Client: My target is an LpdD-like chaperone-like domain-containing protein. Where does my nanobody sit on it?

Target: MSSQKIDSKWSEAIRIRSIRMGVDVAFIVTGGKAHIGAAATAYWSEDGNVRVNALSLPGHREEELAAELATMASRSLRRTVAVVAGLHFEQPTKQDIEAIVAEARNKMKQVLNGESGTTE

Starting nanobody: DVQLVESGGGLVQAGGSLRVSCAASGRTSDLSIMGWFRQAPGKEREFVAAISLLLDRTYYADSVKGRFTISRDSAKNTVYLQMNSLKPEDTAVYYCAASTEMLTLYGIRPEEYDYWGQGTQVTVSS

Computed backbone of the complex, before any changes:
């Protein structure tokens, strides 16, 4: 079983939407028959650290993922970032879950690794 | 609604440069992303470059990275594509596109864009 075939399957199934929240940003991360599974907000506290709050329904992978993605994006964009995650696939194996999480992480990295905009 | 008007296309020799522009008008305050696509005769429309107005980030197709630069005029809703080191395979109609949302893969899919310009022809002769 080639990793390309598995990666291609999850790459098309997982989507990230970026949504304007005034000066800040929200990301909606969806996959499969998506329901809201977790949400996280990361922000820069007055002490100069990024802090994150998250909550989820039992089932756990989405809470950790939402917190990770929000923290990563808040650091990169230097804004308050909210992430709402809903990843629901029928009967995933443990390997499927790991690949799904890895793909979501990879897509967020790709969004954040764009070059800074050029203004004329 | 939003209207997009491209300009600046033309004929240029291989190795040359050309700059195309896209002016957005109408209800533009909610635009989150603007981008460029191109379509050569007999081929599918392909992604060239995009600029996220929301994230202040730029994205490029591998085939143009290092040669093309997308930029914006912050005082106007105008986006530019500076095309350097042009090759005959860059010959295409170049379309400006825009959306109020930035979805899946940060705007490389045409179906994620709500508004499209009429296109401007770029022809690169050998």
């Amino acid at each position: 079983m080639s990793s390309q075939k598995i990666d291609s399957k999850w790459s098309e199934a997982i989507r990230i939407r970026s949504i304007r929240m005034g000066v800040d940003v929200a990301f909606i991360v969806t996959g499969g028959k998506a329901h809201i599974g977790a949400a996280a907000t990361a922000y820069w506290s007055e002490d100069g650290n990024v802090r994150v709050n998250a909550l989820s329904l039992p089932g756990h992978r989405e809470e950790e993922l939402a917190a990770e993605l929000a923290t990563m994006a808040s650091r990169s964009l230097r804004r308050t970032v909210a992430v709402v995650a809903g990843l629901h696939f029928e009967q995933p194996t443990k390997q499927d879950i790991e690949a799904i999480v890895a793909e979501a992480r990879n897509k967020m990295k790709q969004v954040l690794n764009g070059e800074s905009g050029t203004t004329e | 609604d939003v209207q997009l008007v491209e300009s600046g296309g033309g004929l240029v020799q291989a190795g040359g440069s050309l700059r195309v522009s896209c002016a957005a008008s109408g209800r533009t305050s909610d635009l989150s992303i603007m981008g460029w696509f191109r379509q050569a005769p007999g081929k599918e429309r392909e992604f060239v470059a995009a600029i996220s107005l929301l994230l202040d980030r730029t994205y490029y197709a591998d085939s143009v990275k290092g040669r093309f630069t997308i930029s914006r005029d912050s005082a106007k809703n105008t986006v530019y594509l500076q095309m350097n080191s042009l090759k005959p395979e860059d010959t295409a109609v170049y379309y400006c596109a825009a959306s109020t949302e930035m979805l899946t893969l940060y705007g490389i899919r045409p179906e994620e864009y709500d508004y499209w310009g009429q296109g401007t022809q770029v022809t690169v002769s050998s």

Consultant: The site spans the target's strand from Arg15 to Arg20, a hydrophobic patch around Val25, Leu77 and Val111, and the C-terminal tail. The structures are modeled, so every binding effect is a prediction rather than a measurement. Numbering is sequential along each chain, with no antibody scheme.

Client: With the start as the working design, does M102F/Y106I weaken binding?

Consultant: Yes, it is predicted to. In CDR3, Met102 pairs backbones with target Ser18, and Tyr106 rests against target Gln110. The variant has no reliable placement, so its contacts can't explain the loss.

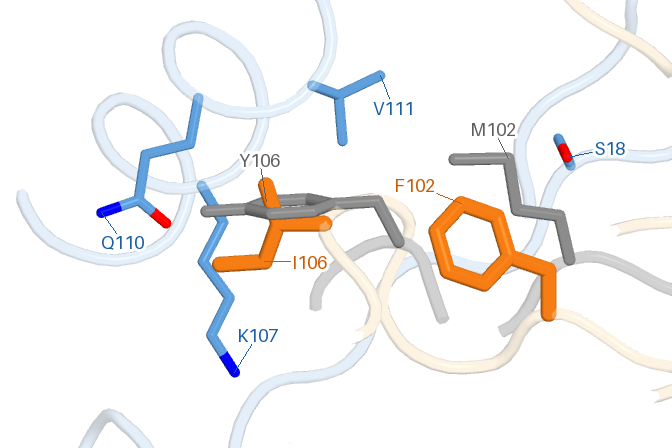
M102F/Y106I near target Ser18 and Gln110, with old side chains gray, new ones orange and target residues blue. These views use one predicted model apiece and draw its polar contacts as dashes; the text goes by what most predictions agree on, which may be fewer bonds.

Client: Should I prioritize I51V/L55F when choosing which binders to make?

Consultant: No, predicted binding falls. In CDR2, Ile51 only grazes target Thr118, while Leu55 nestles against target Val25 and Leu77. Phenylalanine may crowd that patch, but the new arrangement is uncertain and either edit could be responsible.

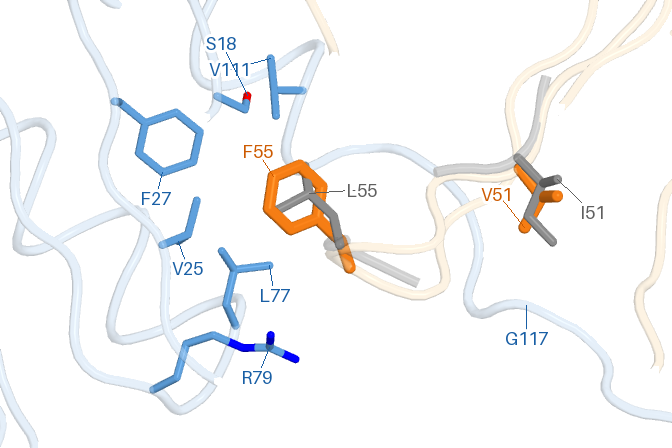
I51V/L55F with target Val25, Phe27, Leu77 and Gly117.

Client: How would you describe the impact of L55I/T104G?

Consultant: Strongly negative, most likely, with no dependable modeled fit. Binder Thr104 lies against target Arg15 and pairs backbones with Ile16. Glycine could loosen that pairing, while isoleucine's branching may fit the hydrophobic patch poorly.

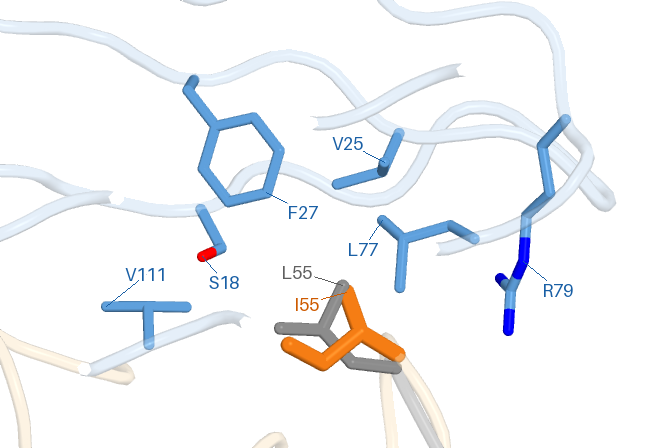
L55I with target Val25, Phe27 and Leu77.

Client: Gain, loss or no change from L54F?

Consultant: A predicted loss. Binder Leu54 fits among target Ser18, Ile19, Arg20 and Val25, and its backbone hydrogen-bonds to Arg79. The variant can't be placed confidently; I infer that the ring is too bulky.

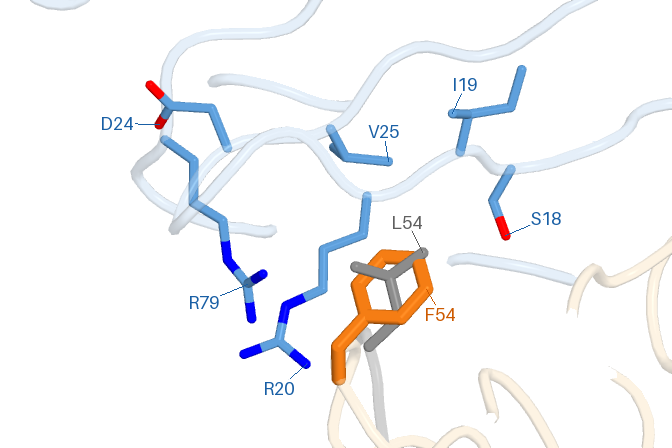
L54F with target Ser18, Ile19, Arg20 and Val25.

Client: Does D56H/Y106K weaken binding?

Consultant: Yes, in the predictions. Binder Asp56 brushes target Arg79, Glu115 and Ser116, and Tyr106 meets target Gln110. The new contacts are unresolved, but both edits make the binder more positive, which may suit this arginine-rich site poorly.

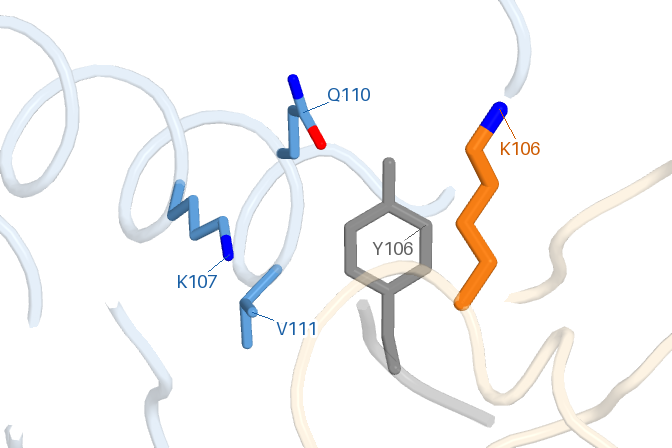
Y106K with target Lys107, Gln110 and Val111.

Client: Should I prioritize M102F/Y106S?

Consultant: No particular reason; predicted binding is about the same, so it isn't kept. Phe102 preserves the contacts with target Ser18, Ser106 has no steady partner, and binder Asp56 gains a hydrogen bond to target Gly117. Tyrosine's packing thus looks dispensable, and alongside Phe102, serine fares better than isoleucine.

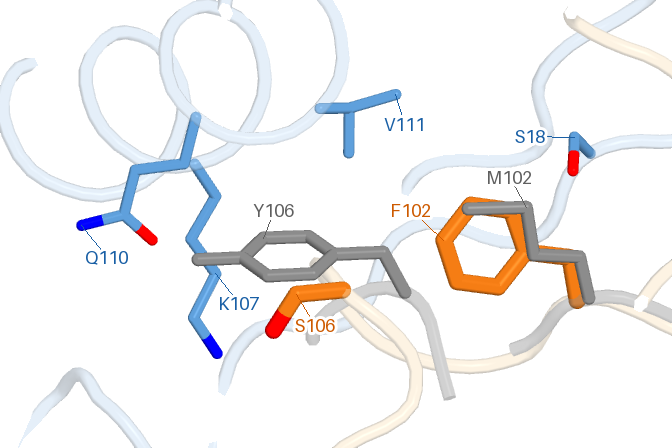
M102F/Y106S with target Ser18 and Gln110.

Client: What impact does D56N/T104L have?

Consultant: Negative, most likely. Asparagine removes a charge near target Arg79, and leucine replaces a β-branched threonine suited to strand pairing with target Ile16. Either might matter, but the modeled complex is too uncertain to tell.

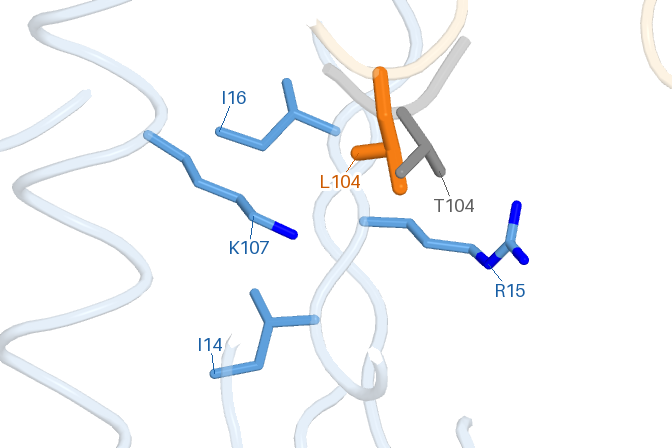
T104L with target Arg15 and Ile16.

Client: Gain, loss or no change from D56Y/T104S?

Consultant: A computed loss. Tyr56 gains packing against target Arg79 and a backbone bond with Gly117. Ser104, however, loses threonine's contact with target Arg15 and its backbone bond to Ile16, which plausibly outweighs those gains.

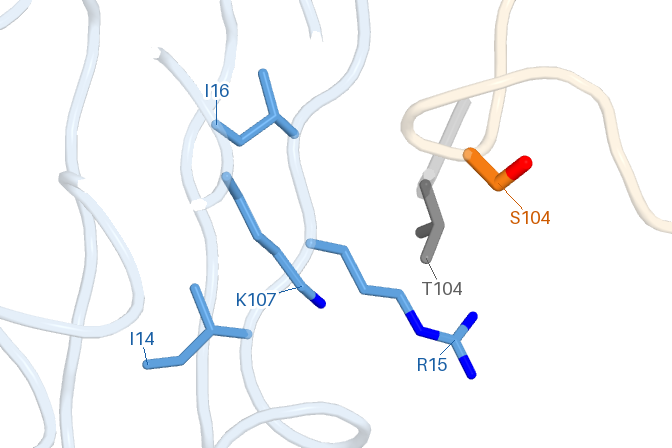
T104S with target Arg15 and Ile16.

Client: Does S32W/E101W weaken binding?

Consultant: Yes, predicted binding drops sharply. Binder Ser32 skims target Arg20, and Glu101 forms a salt bridge with target Arg17. Tryptophan can't make that bridge, and two large rings may crowd the strand, though no clear arrangement emerges.

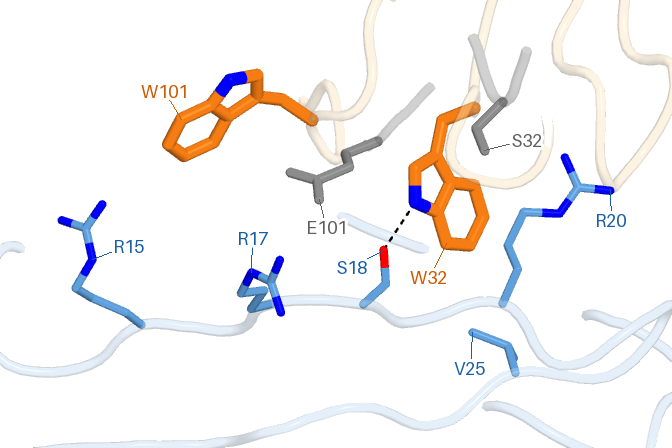
S32W/E101W with target Arg17 and Arg20.

Client: Does R57Y/Y106F deserve priority?

Consultant: No, expected binding falls steeply, leaving the placement unclear. Binder Arg57 hydrogen-bonds to target Ser76 and the backbone of Leu112, a network tyrosine is unlikely to reproduce. I suspect that matters more than losing Tyr106's hydroxyl, but the edits aren't separated.

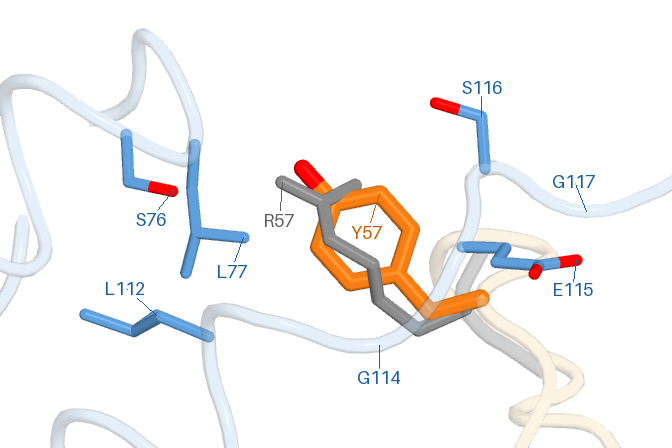
R57Y laid onto the earlier design's pose, with target Ser76, Leu112 and Gly114.

Client: How would you describe the impact of L103M/Y106L?

Consultant: Negligible, most likely, so the working design stays. Binder Leu103 leans on target Arg17, whereas Met103 only brushes that strand. Leu106 gives up the contact with target Gln110, again suggesting it contributes little.

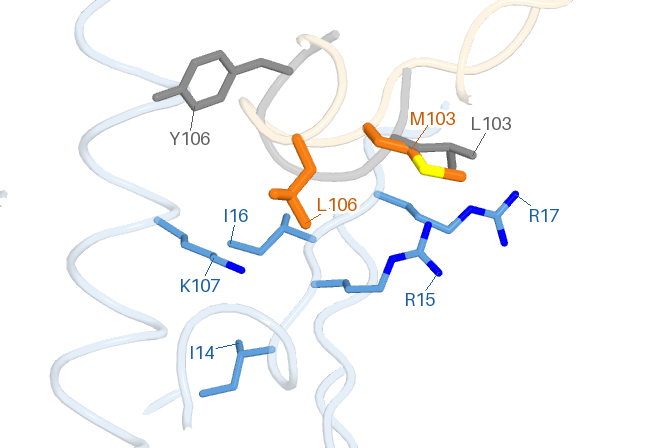
L103M/Y106L with target Arg15, Arg17 and Lys107, the old binder laid onto the new pose.

Client: Gain, loss or no change from Y59H?

Consultant: A large predicted loss. Binder Tyr59 lies against target Val111 and Gly114 and hydrogen-bonds to Val111's backbone. Histidine is probably too short to do both jobs, although its position is uncertain.

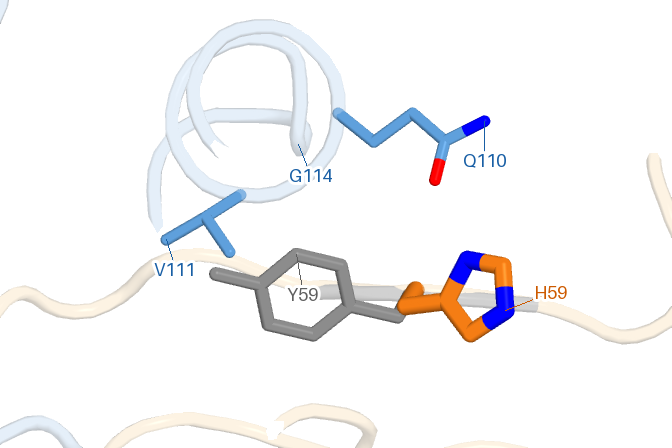
Y59H laid onto the earlier design's pose, with target Gln110, Val111 and Gly114.

Client: Does L103I/L105V weaken binding?

Consultant: No, it is predicted to strengthen it, and both edits enter the working design. Ile103 keeps leucine's contact with target Arg17, while position 105 shifts from target Lys107 to Arg15. Both new residues are β-branched, which may favor an extended backbone alongside the target strand.

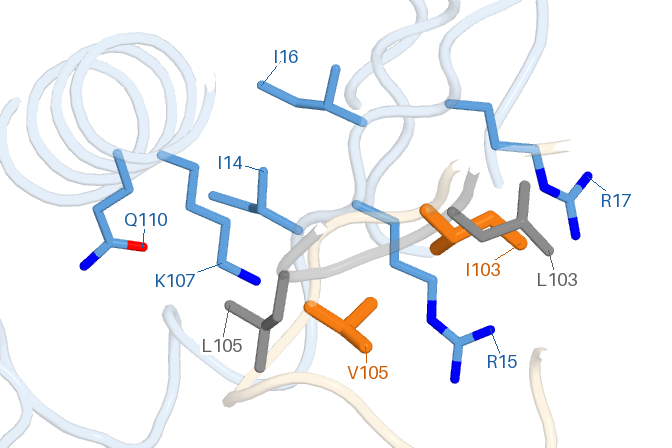
L103I/L105V with target Arg15, Arg17 and Lys107.

Client: Should I prioritize adding S29D/S32D?

Consultant: Yes, predicted binding rises, and both are carried forward. These CDR1 serines only graze target Arg20. Asp32 now forms a salt bridge with it, while Asp29 has no steady partner. That bridge is the likeliest cause, though the edits aren't tested apart. Elsewhere, binder Asp56 and Tyr106 gain contacts with target Gly117 and Gln110 respectively, while binder Val105 and Glu112 lose theirs with target Arg15.

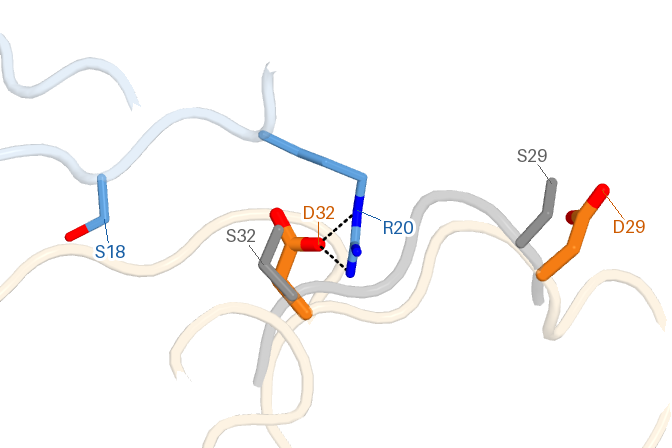
S29D/S32D with target Ser18 and Arg20.

Client: What is the impact of R57N/T104F?

Consultant: Negative, most likely, so it is dropped. Phe104 keeps the backbone bond to target Ile16 and adds packing against Gln110 and Val111. Asn57 touches target Gly114 and Glu115 but lacks arginine's hydrogen bonds. That may be the main cost, though bonds to target Arg79 and Gly117 also disappear.

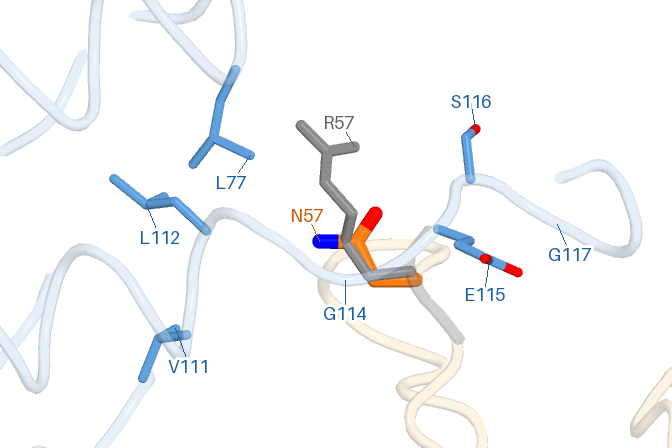
R57N with target Leu112, Gly114 and Glu115.

Client: Gain, loss or no change from Y106D?

Consultant: A predicted gain, and it joins the working design. Asp106 loses tyrosine's contact with target Gln110 and finds no steady replacement, so local contacts don't explain it. Farther off, binder Ile51 and Asp56 gain contacts with the target's tail, while bonds to target Arg79, Gly117 and Glu120 are lost. Extra negative charge may suit the basic surface at longer range.

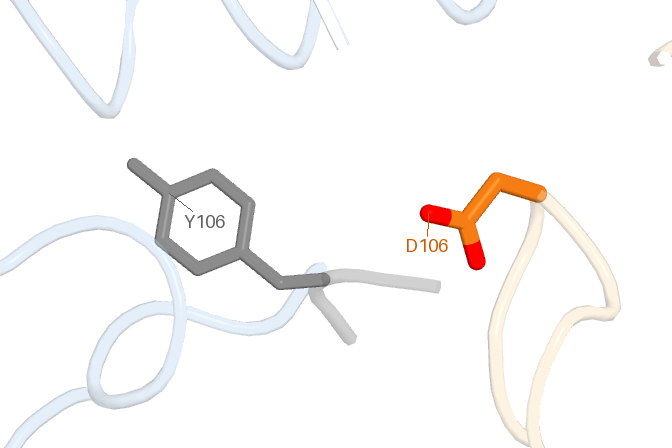
Y106D, the old binder laid onto the new pose, with no target residue close enough to draw.

Client: Does L54R/T104G weaken binding?

Consultant: Yes, severely in the predictions, and no credible placement emerges. Arginine puts positive charge where Leu54 sits against target Arg20 and Val25. Glycine removes the side chain of Thr104, which in the working design hydrogen-bonds to target Arg15. Repulsion and a looser loop could both contribute.

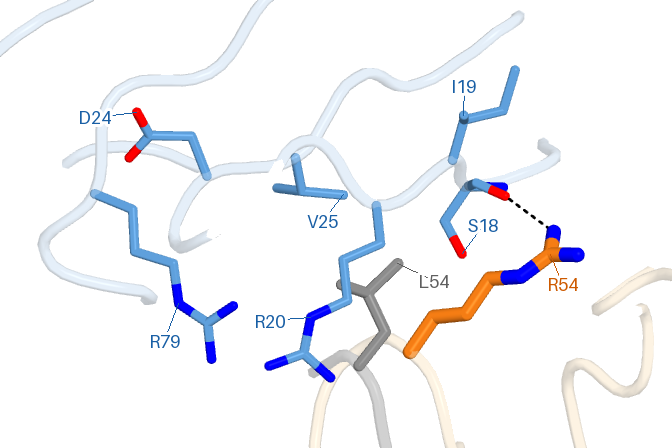
L54R with target Arg20, Val25 and Arg79.

Client: Which design is best overall?

Consultant: The one carrying S29D/S32D/L103I/L105V/Y106D. Its predicted binding is far better than the start's, with moderate confidence in the modeled interface.

Final design: DVQLVESGGGLVQAGGSLRVSCAASGRTDDLDIMGWFRQAPGKEREFVAAISLLLDRTYYADSVKGRFTISRDSAKNTVYLQMNSLKPEDTAVYYCAASTEMITVDGIRPEEYDYWGQGTQVTVSS

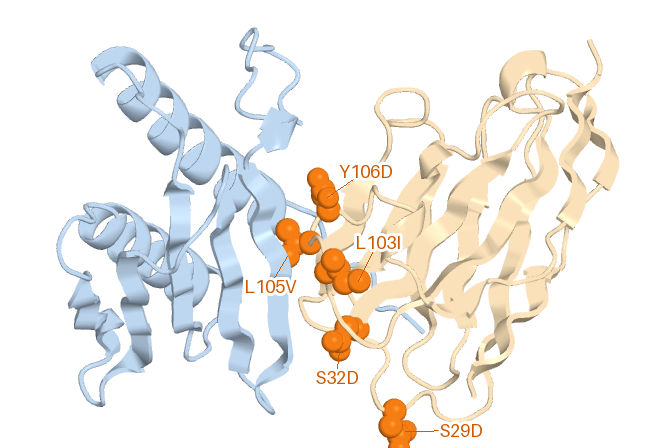
The whole final complex, target pale blue and binder pale orange, with side chains that differ from the start as orange spheres.

Client: So what does this target want from a binder?

Consultant: The predictions favor an intact CDR2 core: leucines at 54 and 55 on the patch around target Val25, Arg57 reaching to target Ser76 and Leu112, and Tyr59 against target Val111. Single edits support Leu54 and Tyr59 most directly. In the final model, binder Asp56, Thr58, Arg72 and Ser74 also hydrogen-bond to the target's tail.

In CDR3 they favor β-branched Ile103, Thr104 and Val105 along the target strand, with Val105 ending up backbone-paired to target Ile16. They also favor acidic residues around this basic site: Asp32, introduced with Asp29, facing target Arg20, and Asp106 even without a partner.

They argue against aromatic bulk at 54 and histidine at 59. Less firmly, because the edits come in pairs, they disfavor added positive charge, tryptophans at 32 and 101, and replacing Leu55, Arg57 or Thr104.